Designing a small binder for a stress-response A/B barrel protein

The site poses a problem of mixed chemistry. A largely helical stretch of the target presents hydrophobic side chains next to polar and charged ones, so a binder must cover the greasy surface without burying polar groups that have no partner. The target is a stress-response A/B barrel domain-containing protein from Agaricomycetes. All structures and binding outcomes here are computed predictions, not measurements.

Target sequence: MSPITRFVAFKYKPTVTEEEKKAAIQGLLDLYALKSEYVSDVQVGKNNNGEGYSKGFDVAFSVKFRSVEDRDKFNPDADHITYGMSVIPIVEDLMVYDFVNGEY

Starting binder, a helical miniprotein: SEFEEIKEELVEEMAEILKKVLKENGLPLDDEKMAKLKEILLNLNIDNVDENVDKIKEIFKDFEDPLLIEMIVQYIRSWAILIELFEEEEDE

The predicted pose of the binder on its target:
């Protein structure tokens, strides 16, 4: 059983308010708490890199799934989809990487 | 077969989930779009999901939101993978 690390980043639309950003982050945290049977080790934070390699992405988060099976059950989960739809109006772009630590 | 009955239940469930979520975002699916969606999903598998992507996008093209349409496509891809997992469990 190989844990999966998921890395996600959002790029907000230029018109998005700080209140909307805060709500998006709170919704993210609420989703992962609700789905803690599949996902753990939640970390989230705004970009503070000044080197210029962030491609305009504003916030990133990472989570861990215990296995491919848990990730594959989480992906189509109704609460996950509901959250995803809630952020569509405020994001210009998003990025998702899934990987196993140590596999290159 | 037992897998075919499970697949029909899963297709109904995922279509209703999508309908509910879109309605909550002001994007209701009419009965014709729902019927087309369910037909595509019943024939969907991991080997043909890419061939069906254009059909799925056609159902939702009048939403005029490329990121939303792509998210719907990825949700459907996720269901194709999940359905395959149920098929594999039944064969064992």
């Amino acid at each position: 059983m190989s844990p999966i690390t998921r890395f996600v980043a959002f790029k907000y639309k230029p018109t998005v308010t700080e209140e909307e950003k805060k709500a998006a982050i709170q919704g993210l945290l609420d989703l992962y708490a609700l789905k803690s049977e599949y996902v753990s080790d939640v970390q989230v934070g705004k970009n503070n890199n000044g080197e210029g390699y962030s491609k305009g992405f504003d916030v990133a988060f990472s989570v861990k799934f215990r296995s491919v099976e848990d990730r594959d059950k989480f992906n189509p989960d109704a609460d996950h989809i509901t959250y995803g739809m809630s952020v569509i109006p405020i994001v210009e772009d998003l990025m998702v990487y899934d990987f196993v630590n140590g596999e290159y | 077969s037992e897998f075919e009955e499970i697949k029909e239940e899963l297709v109904e469930e995922m279509a209703e989930i999508l309908k509910k979520v879109l309605k909550e975002n002001g994007l209701p699916l009419d009965d014709e779009k729902m019927a087309k969606l369910k037909e595509i999903l019943l024939n969907l598998n991991i080997d043909n999901v890419d061939e069906n992507v254009d059909k799925i996008k056609e159902i939702f093209k009048d939403f005029e939101d490329p990121l939303l349409i792509e998210m719907i496509v990825q949700y459907i891809r996720s269901w194709a993978i999940l359905i395959e997992l149920f098929e594999e469990e039944e064969d064992e």

The binder meets the target with helices 1 and 4. Every change is made in the binder, and each mutant is built on and compared with the running best, initially the starting design.

1. The first mutant combines L67→V and S78→M in helix 4, where L67 rests against target I88 and V91, and S78 against target N75 and P76. It ranks far lower and cannot be placed reliably on the target. Valine may fall short of its partners, or methionine may crowd a spot that held a small serine.

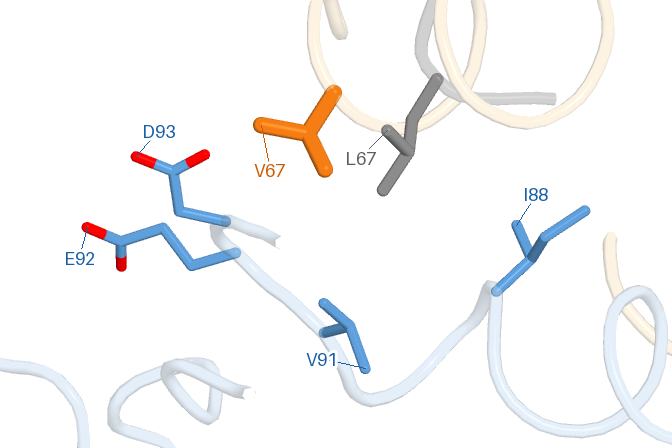
The L67→V change beside target I88, V91, E92 and D93, with the old side chain gray, the new one orange and the target's residues blue. Only one of the repeated predictions is pictured each time, with dashes for its possible hydrogen bonds; the text goes by what most predictions agree on, which may be fewer bonds.

2. E5→R reverses a helix 1 charge that has no lasting target contact, while Y75→F removes the hydroxyl from a helix 4 ring lying against target P76 and I81. This mutant ranks lower. F75 keeps both partners, but binder L67 loses target I88 and binder M71 loses target M85. The hydrophobic fit may have loosened, though neither change can be singled out.

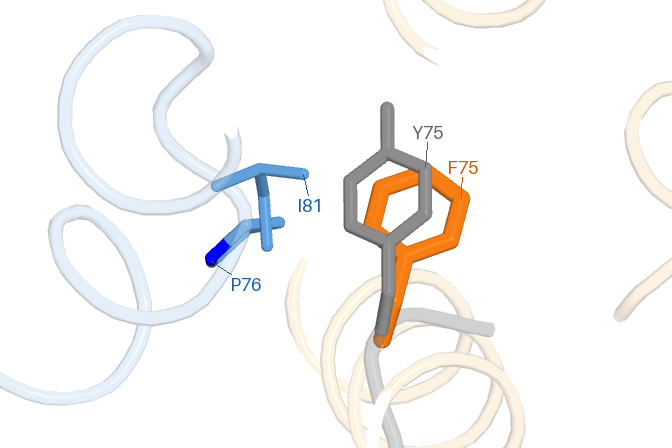
Y75→F beside target P76 and I81.

3. Y75→F now accompanies M71→L, at a helix 4 position covering target G84, M85 and I88. The pair ranks lower. Both new residues keep the old partners, and binder L85 gains target D72, so the contacts do not explain the drop.

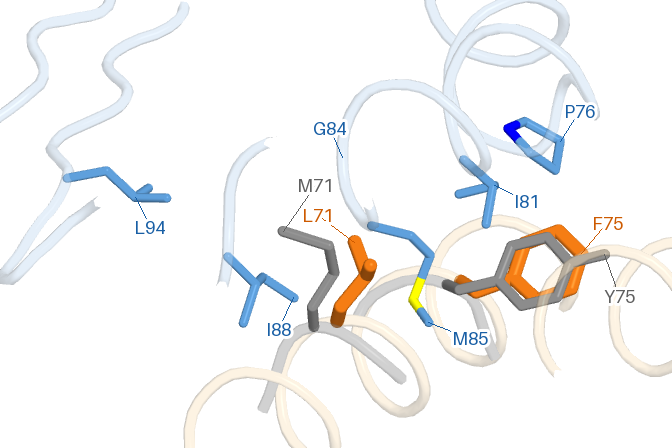
M71→L and Y75→F near target P76, I81, G84, M85 and I88.

4. Here Y75→F is paired with S78→D, altering two binder residues that touch target P76. The result ranks lower. D78 stays against target N75 and P76, but F75 loses the proline, and helix 1 rearranges its contacts. A carboxylate may be costly to shield from water here.

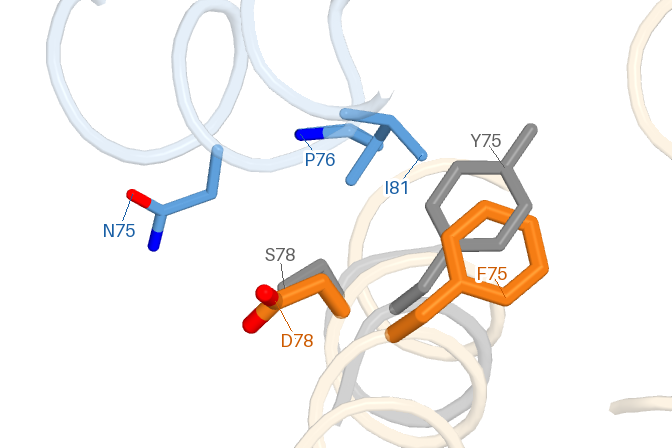
S78→D and Y75→F near target N75, P76 and I81.

5. I72→K and W79→M replace helix 4 residues that only graze target M85 and P76, respectively. The mutant ranks far lower, with no dependable bound arrangement. These large hydrophobic residues may support the binder's own fold, and lysine would be a poor neighbor for the target's methionine.

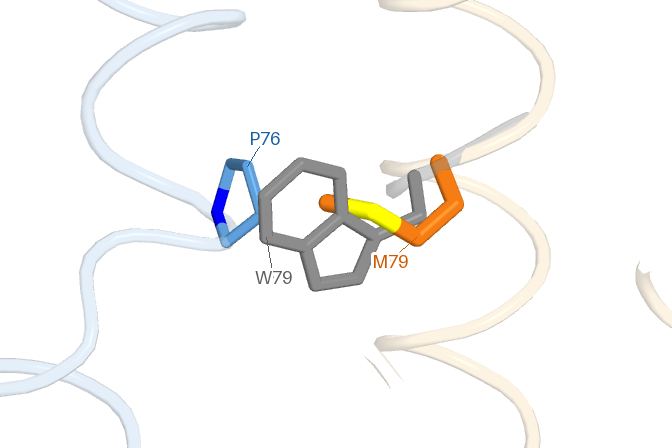
W79→M beside target P76.

6. L67→I reshapes the side chain against target I88 and V91, and S78→E adds length and charge next to target N75 and P76. This combination ranks far lower, and its position on the target is uncertain. As in mutant 1, either branching near the backbone at 67 or a long side chain at 78 could be responsible.

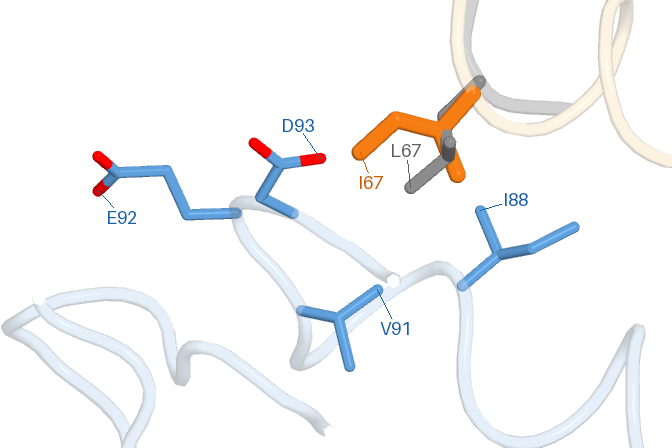
L67→I near target I88, V91, E92 and D93.

7. N25→L replaces a helix 1 amide that just brushes target M85, and L82→I alters a helix 4 contact with target P76. The mutant ranks higher and becomes the running best, with both changes kept. L25 now settles against target M85, as does binder L18, while I82 reaches target K73 as well as P76. Better hydrophobic cover for the methionine is a plausible reason, although position 82 may contribute too.

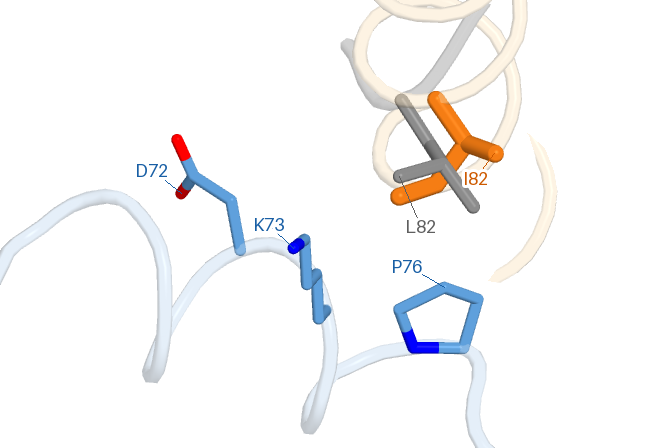
L82→I near target D72, K73 and P76.

8. L25→V shortens the new contact with target M85, while S78→Y puts a ring where serine meets target N75 and P76. Together they rank far lower. V25 adds target S86 and Y78 adds target I81, but binder L18, L68 and I82 lose target M85, I88 and K73, respectively. The bulky ring may wedge the surfaces apart, so added contacts need not mean a better fit.

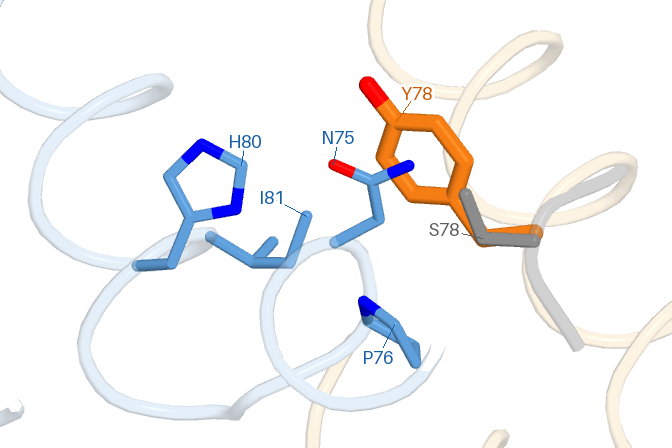
S78→Y among target N75, P76, H80 and I81.

9. I17→V trims a helix 1 residue touching target A78, and I82→Y enlarges the one touching target K73 and P76. This mutant ranks far higher and is the new running best. Y82 keeps both partners, and an aromatic face is generally a good match for a proline ring and a lysine's carbon chain. V17 keeps target A78 and joins binder M14 on target I81. Binder L22 and I72 gain target M85 as L18 leaves it, and binder Y75 and W79 leave target P76. The interface seems to have reseated, and the two changes cannot be credited separately.

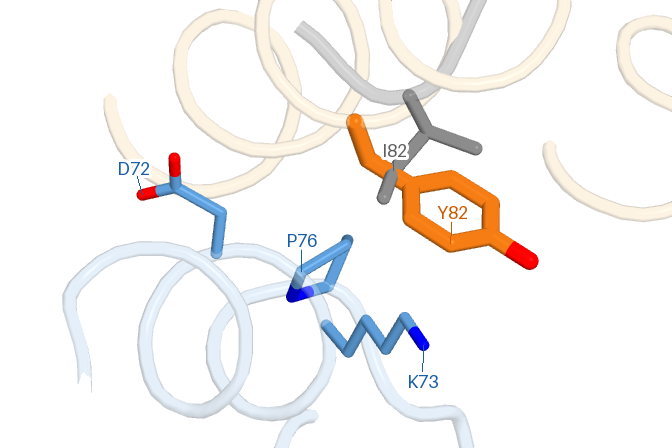
I82→Y near target D72, K73 and P76.

10. V21→N makes a helix 1 contact with target T82 and M85 polar. It comes with Y75→F, whose tyrosine now touches target H80, I81 and M85. The pair ranks higher, and both changes enter the running best. N21 keeps its neighbors and forms a hydrogen bond to target T82, while F75 retains target H80 and I81. The hydrogen bond is an attractive explanation, since Y75→F appeared in three lower-ranking mutants, but the ring's surroundings have also shifted since then.

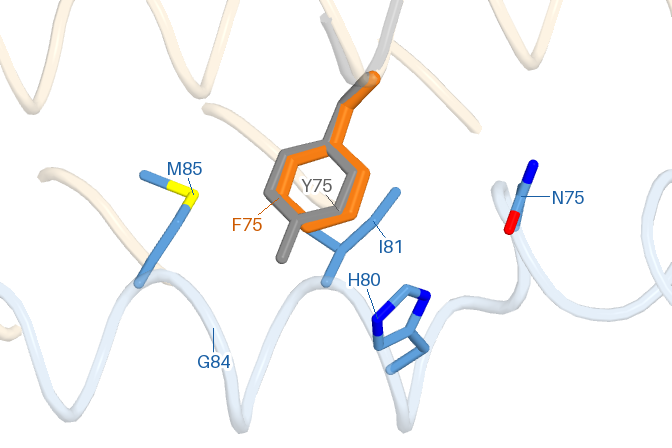
Y75→F near target N75, H80, I81, G84 and M85.

11. S78→D, against target N75 and P76, is combined with I81→V, which shortens the helix 4 residue touching target D72. The mutant ranks lower. Both positions keep their partners, yet binder M14 and V17 lose target I81, and binder I72 loses target M85. A disturbance in helix 4 may thus spread to helix 1.

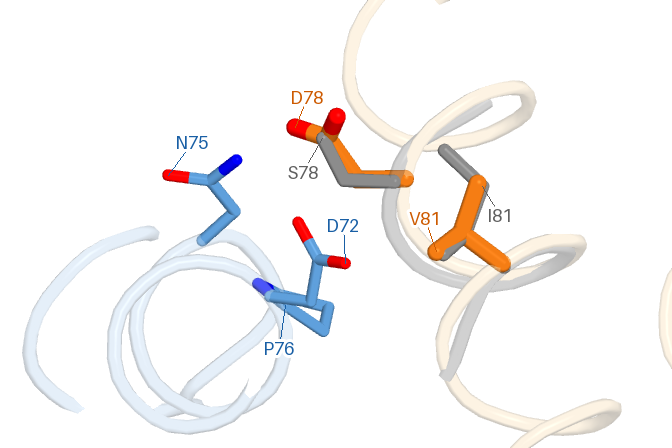
S78→D and I81→V near target D72, N75 and P76.

12. K20→E in helix 1 and L27→F in a loop change residues with no persistent target contact. The design ranks lower. Neither new side chain engages the target, but binder M14 and V17 lose target I81 and binder L67 loses target I88, despite some gains elsewhere. The effect is probably indirect, through the binder's own packing or charge.

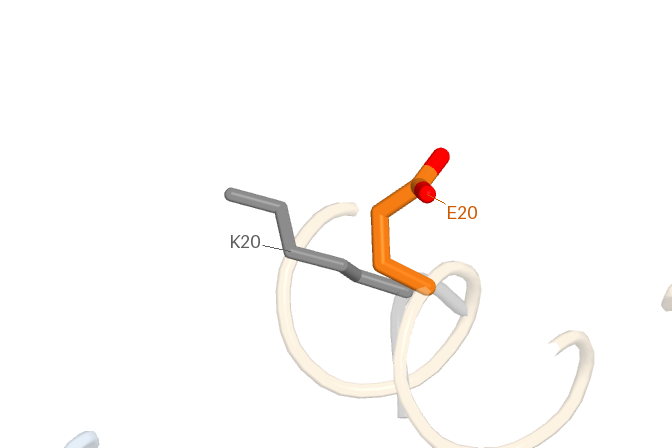
K20→E, with no target residue close enough to be drawn.

13. K57→R changes a helix 3 residue outside the interface, and I72→V shortens one touching target M85. This mutant ranks lower. R57 stays clear of the target, V72 and binder M71 both lose target M85, and helix 1 again loses target I81. Thinner cover over these hydrophobic residues is a likely cause.

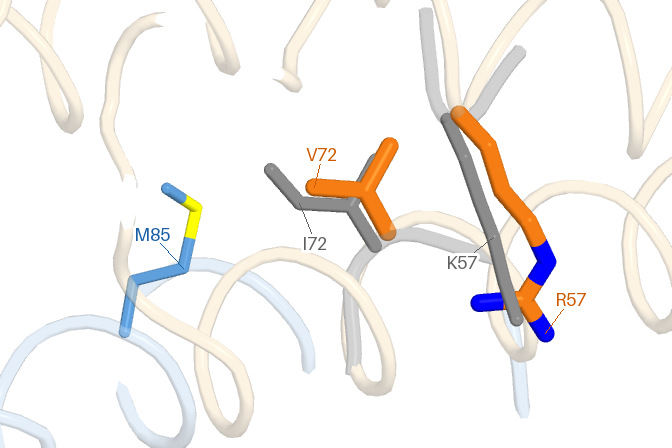
I72→V and K57→R, with target M85.

14. E16→D in helix 1 and K36→E in helix 2 alter charged residues that do not regularly meet the target. The mutant ranks about the same, so the running best stands. The new residues also stay out of the interface, and are presumably accommodated by water.

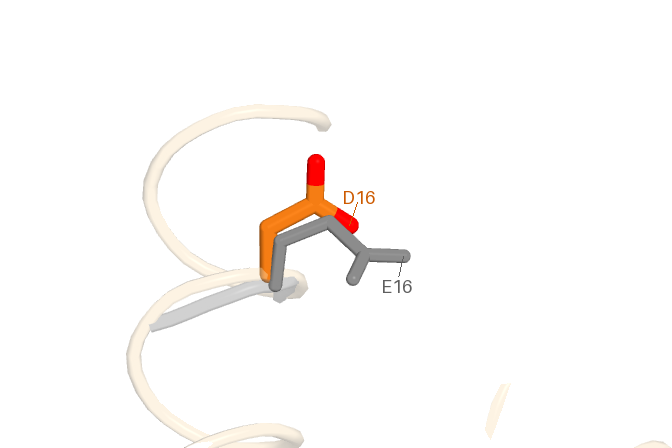
E16→D, with no target residue near enough to be drawn.

15. M14→V shortens a helix 1 residue touching target I81, and S78→D again places a charge by target N75 and P76. The pair ranks far lower. D78 keeps its neighbors, but V14 no longer reaches the target, binder V17 loses target I81, and binder F75 loses target H80. Losing methionine's reach may compound an unfavorable aspartate.

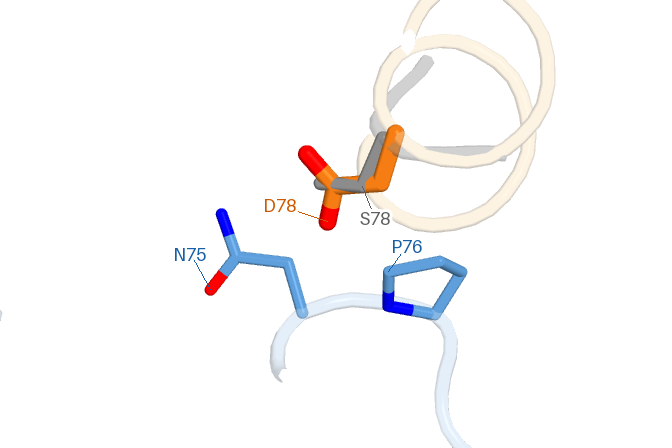
S78→D beside target N75 and P76.

16. V17→T adds a hydroxyl next to target A78 and I81, while the binder's I81→L reshapes its contact with target D72. The ranking is essentially unchanged, and neither change is kept. Both new residues preserve their partners, probably because they are close in size to those they replace.

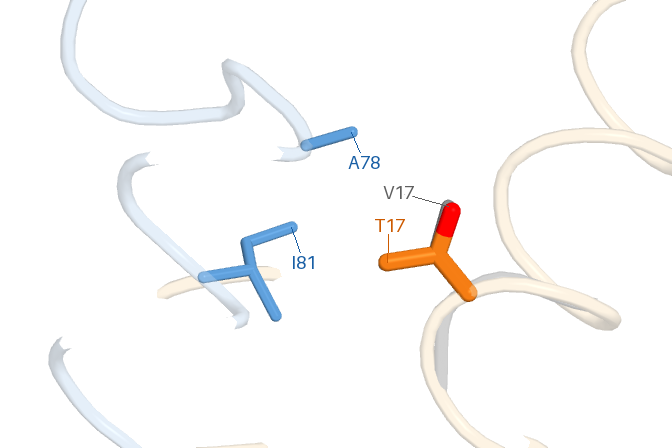
V17→T beside target A78 and I81.

The best design overall is mutant 10, which carries I17→V, V21→N, N25→L, Y75→F and L82→Y relative to the start. It ranks far higher than the starting binder, and its interface is predicted with confidence.

Final binder: SEFEEIKEELVEEMAEVLKKNLKELGLPLDDEKMAKLKEILLNLNIDNVDENVDKIKEIFKDFEDPLLIEMIVQFIRSWAIYIELFEEEEDE

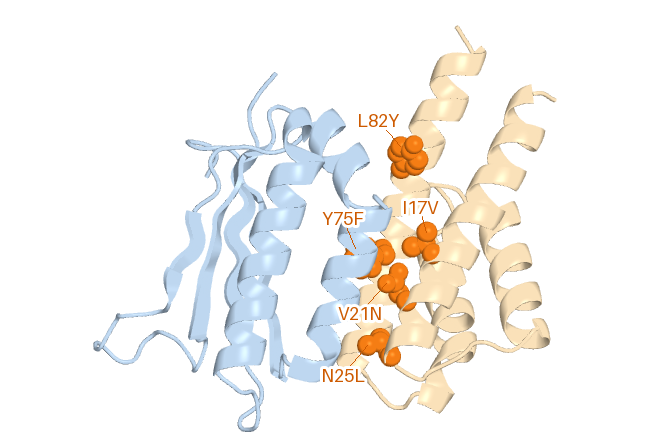
The whole final complex, with the target pale blue, the binder pale orange and side chains that differ from the start as orange spheres.

Because changes came in pairs, preferences at single positions remain inferences. The predictions favor generous hydrophobic cover around target M85 and I88, supplied by binder L22, L25, L67, L68, M71 and I72. At target I81 they favor a long side chain at binder position 14, a compact one at 17 and a ring at 75. They also favor an amide at binder position 21 to hydrogen-bond with target T82, an aromatic residue at 82 against target K73 and P76, and a medium-sized aliphatic residue at 81 beside target D72.

The clearest thing to avoid is bulk or negative charge at binder position 78, facing target N75 and P76, since every mutant that replaces this serine ranks lower. The predictions also argue against shortening binder M14, L25 or I72, or replacing L67 or W79. Overall, they favor a close hydrophobic fit, with a polar group where the target offers it a partner.